User: The target is Ala-tRNA(Pro) deacylase: MTSSLYDRLIADLDAAGAGYRLIDHAPEGRTELVSEMRGNEVSHAAKCLIVMVKIGKKEKRFVLAVVPGDAKLDLQAVKALYGGTYVAFADKERAEELAGSVSGTVLPFSYRPDLELVVDPALLAVPEIYFNAARLDRSMALCTKDYVLVAAPRTERIT

The starting minibinder is: MTRKQRRIRRKARRLYRRLMRKRPSRRSGYASQFSEEELLQAFVYYLEENGIKAFERFFREYFN

Co-folded model of the target and the binder:
Amino acid sequence: MTSSLYDRLIADLDAAGAGYRLIDHAPEGRTELVSEMRGNEVSHAAKCLIVMVKIGKKEKRFVLAVVPGDAKLDLQAVKALYGGTYVAFADKERAEELAGSVSGTVLPFSYRPDLELVVDPALLAVPEIYFNAARLDRSMALCTKDYVLVAAPRTERIT
Amino acid sequence: MTRKQRRIRRKARRLYRRLMRKRPSRRSGYASQFSEEELLQAFVYYLEENGIKAFERFFREYFN
């Protein structure tokens, strides 16, 4: 449930003593538009996309790819990370199931063993990252160092 | 990339350009999270996986 995911995010961050701020705004999930509402550089926004990689004939892996909001995800780079034979953005139904939230509110955190979190290092170079906090009308500015400690992402160049 | 894959990609790109010129400029639903280039990538890969005739299903799934 969306409220459950939001509550889990807050609980995890509070338990870690993470530095974050909450930002209320009109409902919006598109990265460029919501960055304008929040007042952040688009490059400081965490754009969260779910990618499917086929490995061999039968295996599928799902990746939560997190990149700067103004960057283009390099699908071939993601495929190469897994030695894959095919790569695509996950379809809507699968993406929302894996994320636990609707489009535009996907968190840069994975709570599932079947969804690997991979973050582009360019995003980790900024002091705070911005994202919709599992809601269309509420965002978070999160200290990047605390994000890395809590989320423990795999860091790879995927842009 | 195989010759078949290249043919499907060319057809998908041409179809995308034609279909997107006729659609409203405002994007909605799942499509709203993608840049124009990313949406084209998603369309091309979707049709590679599901066949060229799946284009209507793509628009239903991504824009609703």
């Amino acid at each position: 449930m969306t409220s459950s995911l939001y509550d889990r995010l807050i609980a995890d961050l509070d338990a870690a003593g993470a530095g974050y701020r909450l930002i209320d705004h009109a409902p919006e999930g598109r990265t460029e538009l919501v960055s304008e509402m929040r007042g952040n550089e688009v490059s400081h926004a965490a754009k969260c996309l779910i990618v499917m990689v086929k490995i061999g004939k039968k295996e599928k892996r799902f990746v939560l790819a997190v990149v700067p909001g103004d960057a283009k995800l390099d699908l071939q780079a993601v495929k190469a990370l897994y030695g894959g034979t095919y790569v695509a953005f996950a379809d809507k139904e699968r993406a929302e199931e894996l994320a636990g939230s609707v489009s535009g509110t996907v968190l840069p955190f994975s709570y599932r063993p079947d969804l690997e979190l991979v973050v582009d290092p360019a995003l980790l170079a900024v002091p705070e990252i911005y994202f919709n906090a599992a809601r269309l009308d509420r965002s978070m500015a999160l200290c990047t160092k605390d994000y890395v400690l809590v989320a423990a992402p795999r860091t790879e160049r995927i842009t | 990339m195989t010759r078949k894959q290249r043919r499907i990609r060319r057809k998908a790109r041409r179809l995308y350009r034609r279909l997107m010129r006729k659609r409203p400029s405002r994007r909605s639903g799942y499509a709203s999270q993608f840049s124009e280039e990313e949406l084209l990538q998603a369309f091309v890969y979707y049709l590679e996986e599901n066949g060229i005739k799946a284009f209507e299903r793509f628009f239903r799934e991504y824009f609703n």

All structures and binding effects here, however plausible, are computed rather than measured.

True or false: F34L+E61L weakens binding to the target.

Expert: False, predicted binding strengthens, and this variant becomes the reference. The binder's Leu34, in a loop, rests against target Leu49 and Phe89 as Phe34 did. In helix 3, Glu61 grazed target Lys92, while Leu61 makes no lasting contact. Neither replacement can be credited alone.

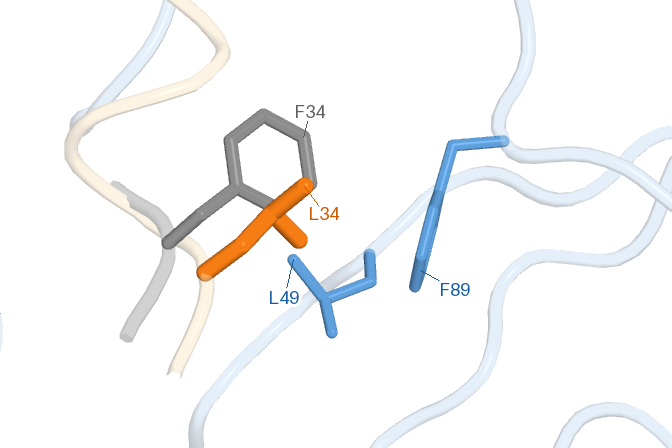
F34L beside target Leu49 and Phe89, with the old side chain gray, the new one orange and target residues blue. In every panel, a dashed line is a polar contact in that particular model; a bond that most other predictions lack is treated as absent in the text.

User: Judge the Y45L variant: does binding drop?

Expert: No, it is predicted to climb, making this the reference. In helix 2, Tyr45 lay against target Leu75 and Val87 and hydrogen-bonded to Gln76. Leu45 keeps only Leu75, but binder Tyr62 now reaches target Phe89, so the smaller side chain may let the binder settle better.

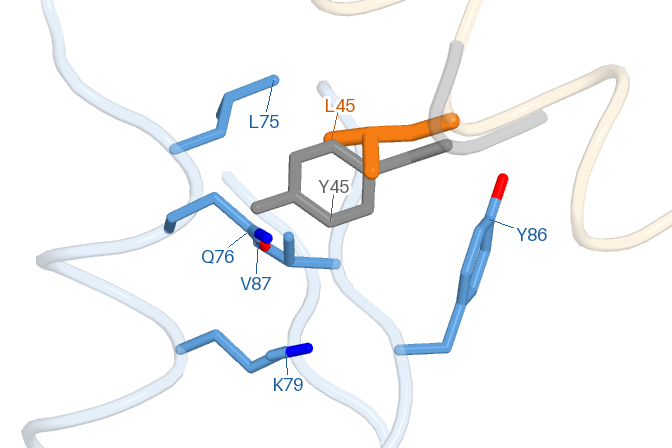
Y45L with target Leu75, Gln76 and Val87.

User: Is binding lower or higher after Y46F?

Expert: Neither; the prediction is essentially the same, so the reference stays. Either ring at this helix 2 position only brushes target Tyr86, suggesting the hydroxyl adds little.

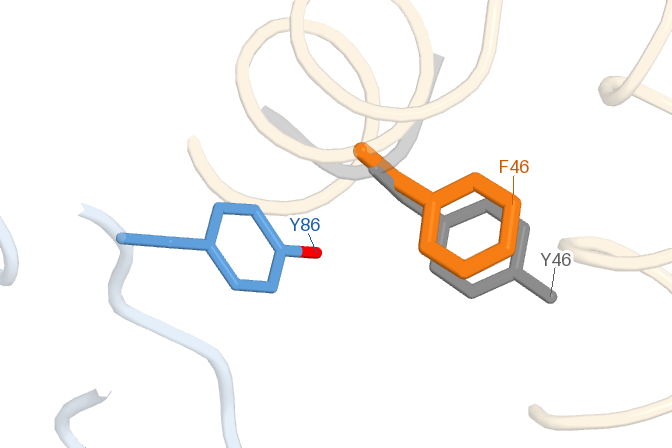
Y46F beside target Tyr86.

User: With R9Y+E38I, is binding tightened or loosened?

Expert: Greatly loosened, by the look of the prediction, which finds no reliable bound arrangement. Arg9, in helix 1, hardly reached target Gln76. Glu38, in helix 2, formed a salt bridge with target Lys47, hydrogen-bonded to the Leu73 backbone and lay against Lys72 and Phe89. Its loss is the likelier cause, though the replacements come together.

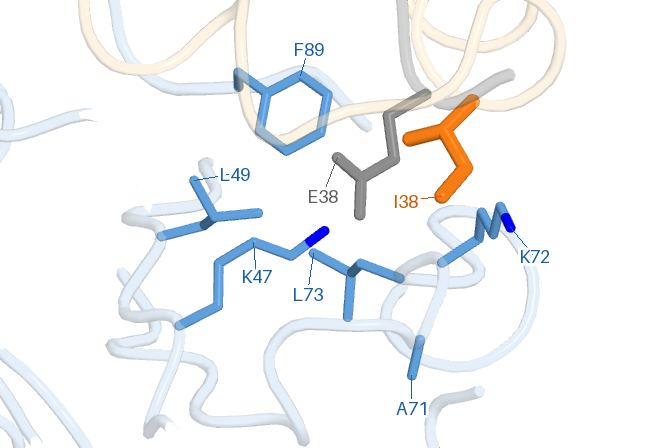
E38I overlaid on the reference pose, with target Lys47, Lys72, Leu73 and Phe89.

User: True or false: L45V makes this a weaker binder.

Expert: True, it is predicted to be far weaker and cannot be placed on the target with confidence. Valine is shorter than leucine and less suited to helices, so it may miss target Leu75 or unsettle helix 2.

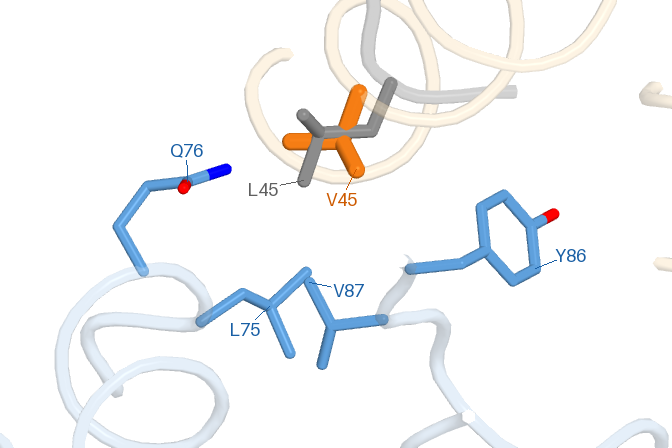
L45V with target Leu75, Gln76, Tyr86 and Val87.

User: Judge the E38Y variant: does binding drop?

Expert: Yes, computed binding drops steeply, leaving no dependable pose. Tyrosine lacks the charge that paired binder Glu38 with target Lys47, and its ring may crowd the site.

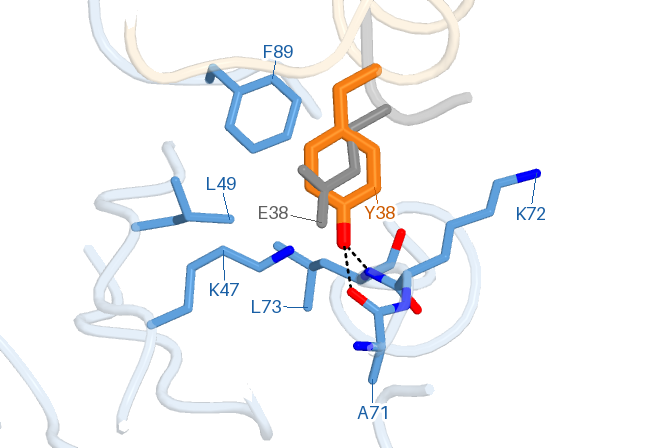
E38Y among target Lys47, Lys72, Leu73 and Phe89.

User: Is binding lower or higher after E49Q?

Expert: Neither; it is modelled as about equal, and the reference stands. Glu49, in helix 2, formed a salt bridge with target Lys54. Gln49 instead hydrogen-bonds to the backbone of target Val87 and still leans on Tyr86, which may offset the lost charge pair.

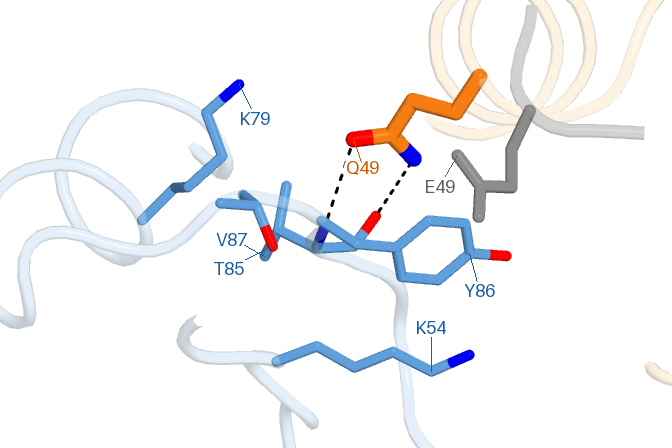
E49Q with target Lys54, Tyr86 and Val87.

User: With E38Q+L45M, is binding tightened or loosened?

Expert: Much loosened, going by the prediction, with no trustworthy complex. Gln38 keeps glutamate's shape but not its charge for target Lys47, while Met45 changes the side chain that met target Leu75. Either or both could be responsible.

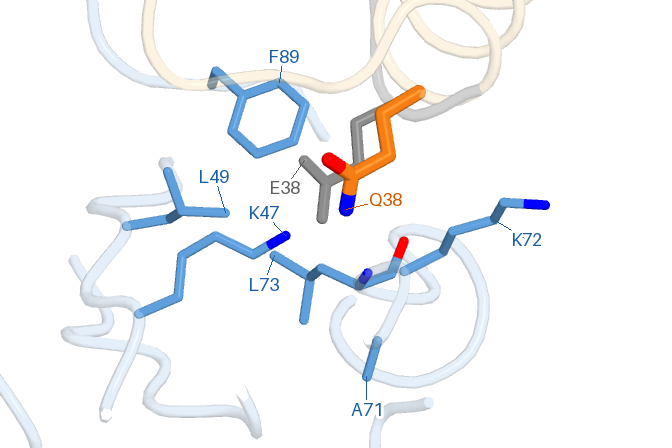
E38Q near target Lys47, Leu73 and Phe89.

User: True or false: S35D+Y62F weakens binding.

Expert: True, predicted binding is far weaker, and the binder's placement becomes uncertain. Its loop residue Ser35 touched target Lys72, and Tyr62, in helix 3, met target Phe89. Those contacts don't explain the loss, since aspartate could suit a lysine and phenylalanine keeps the ring.

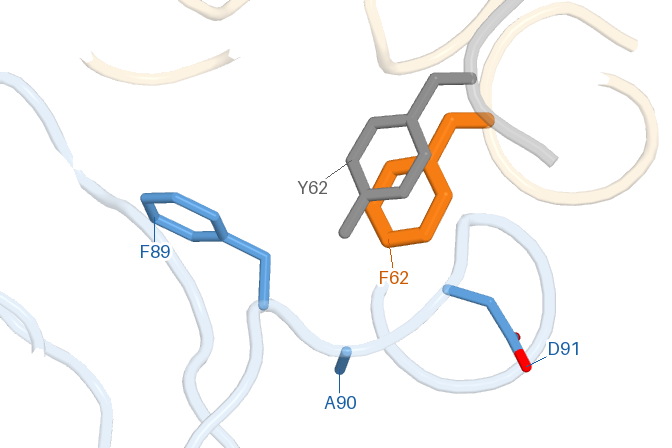
Y62F beside target Phe89, Ala90 and Asp91.

User: Judge the Q41E variant: does binding drop?

Expert: Yes, it is expected to drop. Gln41, in helix 2, hydrogen-bonded to the backbone of target Leu73 and Leu75. Glu41 loses those bonds and, despite a new salt bridge with target Lys72, sits near the negative Asp74. A neutral amide, able to donate hydrogen bonds as well as accept them, probably fits better.

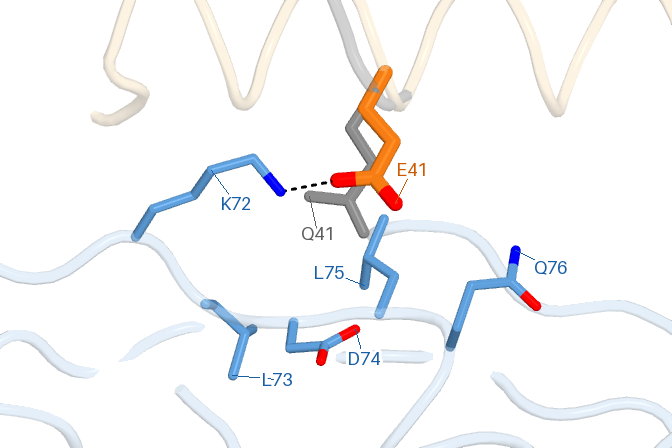
Q41E with target Lys72, Leu73, Asp74 and Leu75.

User: Is binding lower or higher after E37K?

Expert: Neither; computed binding is much the same, so the reference keeps Glu37. Both side chains lie along target Lys72 from helix 2, and the tolerated reversal suggests charge matters little here.

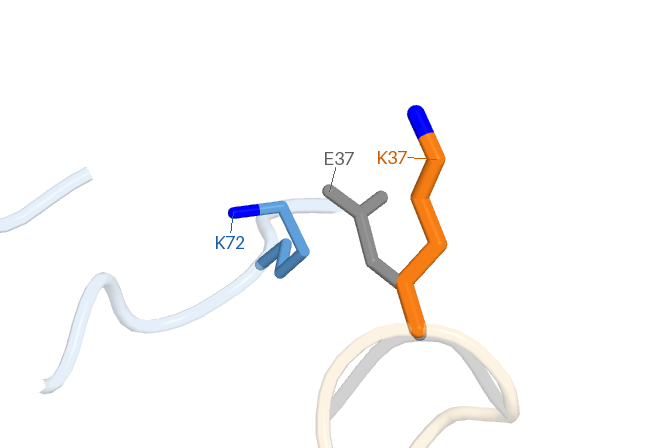
E37K beside target Lys72.

User: With Y30Q+E38L, is binding tightened or loosened?

Expert: Sharply loosened in the prediction, with no convincing pose. The binder's loop residue Tyr30 touched target Phe89 and hydrogen-bonded to the Ala90 backbone. Its ring goes along with the charge of Glu38, so their effects can't be separated.

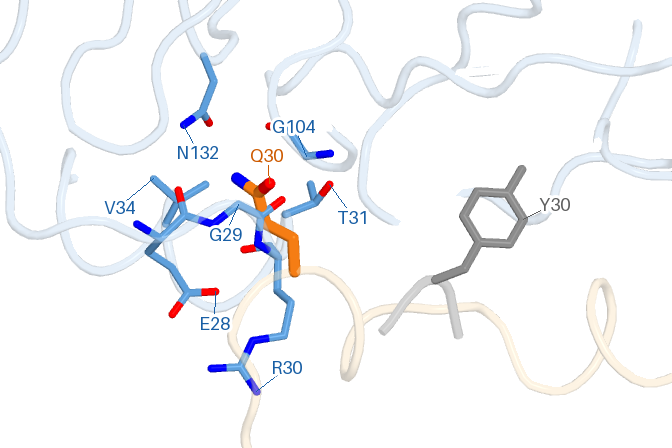
Y30Q overlaid on the reference pose, with target Gly29, Arg30 and Gly104.

User: True or false: E38N makes this a weaker binder.

Expert: True, it is modelled as far weaker, without a reliable docking position. Asparagine is polar but shorter and neutral, so it probably cannot engage target Lys47 and the Leu73 backbone as glutamate does.

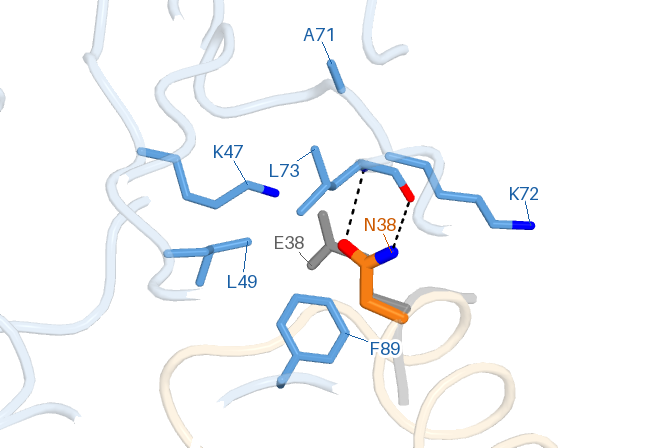
E38N among target Lys47, Lys72, Leu73 and Phe89.

User: Judge the L34F variant: does binding drop?

Expert: No, predicted binding climbs, and this becomes the reference. The restored Phe34 meets target Leu49 and Phe89 as leucine did, perhaps filling the space more fully. Nearby, binder Gln33 gains a hydrogen bond to the target's Gly104 backbone, and binder Tyr30 shifts from target Phe89 to Lys92.

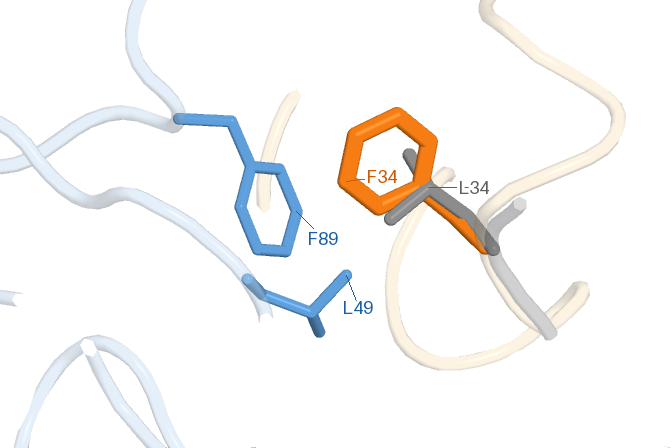
L34F with target Leu49 and Phe89.

User: Is binding lower or higher after Y46F+L61E?

Expert: Neither; the prediction hardly moves, and the reference is retained. Binder position 46 still only skims target Tyr86, and neither residue at position 61 holds a stable contact.

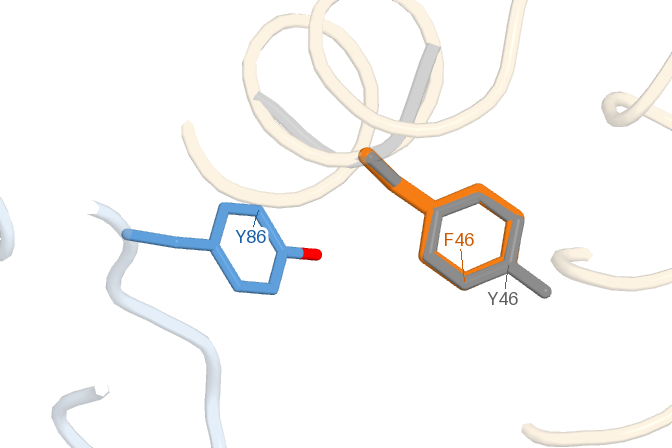
Y46F next to target Tyr86.

User: With Y46F alone on this reference, is binding tightened or loosened?

Expert: Seemingly neither, as modelled, so Tyr46 stays. Contact with target Tyr86 remains marginal. Since the result is similar with or without L61E, binder position 61 appears unimportant here, leaving the earlier gain from F34L+E61L unexplained.

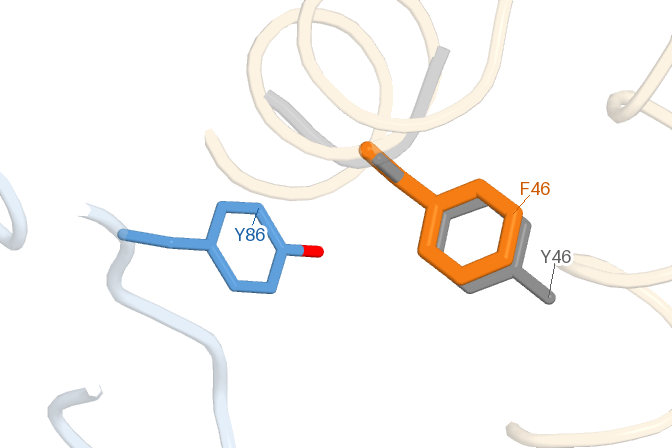
Y46F and the target's Tyr86.

User: True or false: E38L weakens binding.

Expert: True, it is predicted to become far weaker. Binder Leu38 still nestles against target Leu73 and Phe89 and adds Leu75, but the salt bridge to Lys47 and the hydrogen bond to the Leu73 backbone vanish. Nonpolar contact apparently cannot replace them.

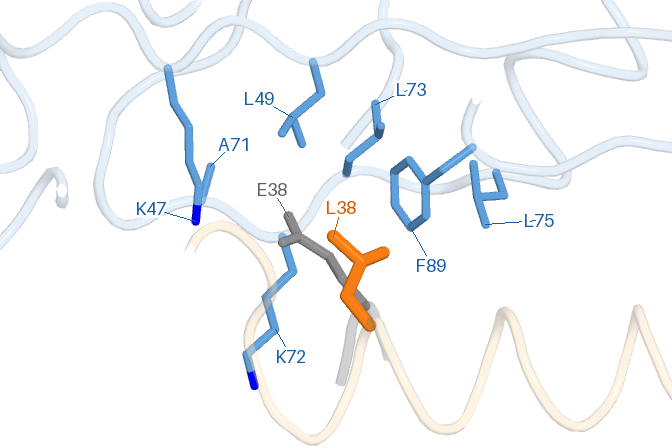
E38L with target Lys47, Leu73, Leu75 and Phe89.

User: Judge the E56D+N64G variant: does binding drop?

Expert: No, computed binding holds steady, and the reference is unchanged. Binder positions 56, in helix 3, and 64, at the chain's end, have no persistent target contact before or after.

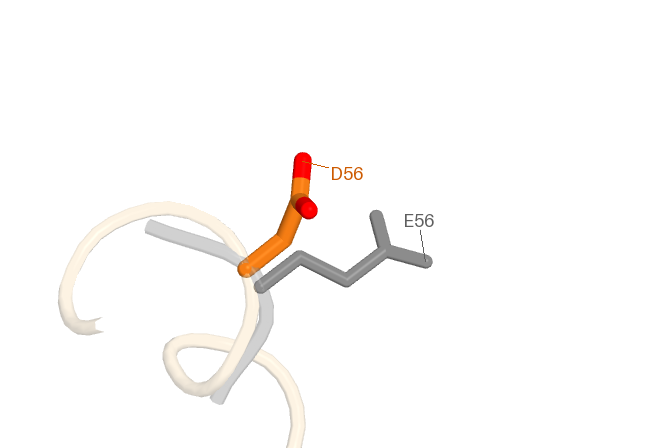
E56D, with no target residue close enough to be drawn.

User: Which design comes out best overall?

Expert: The reference reached with L34F, which is predicted to bind far better than the start. With Phe34 restored, it differs only by Y45L+E61L: MTRKQRRIRRKARRLYRRLMRKRPSRRSGYASQFSEEELLQAFVLYLEENGIKAFERFFRLYFN

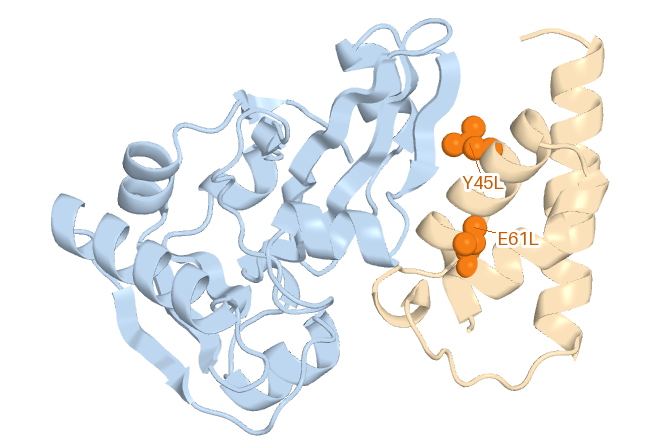
The whole final complex, with the target pale blue, the binder pale orange and side chains that differ from the start as orange spheres.

User: What does this target want from a binder?

Expert: The predictions favor an interface built on the binder's helix 2. Glutamate at 38 pairs with target Lys47 and bonds to the Leu73 backbone, and every variant lacking it fares far worse. Position 41 favors neutral glutamine, bonding to the backbone of target Leu73 and Leu75. Position 45 favors leucine against target Leu75, ahead of tyrosine and far ahead of valine. In the preceding loop, phenylalanine at 34 suits target Leu49 and Phe89.

Binder Tyr30, Ser35 and Tyr62 seem worth keeping, though each changes only alongside another replacement. The replacements tried at 37, 46, 49, 56 and 64 make little predicted difference. Above all, the predictions argue against replacing Glu38, putting a negative charge at 41 beside target Asp74, or shortening Leu45 to valine.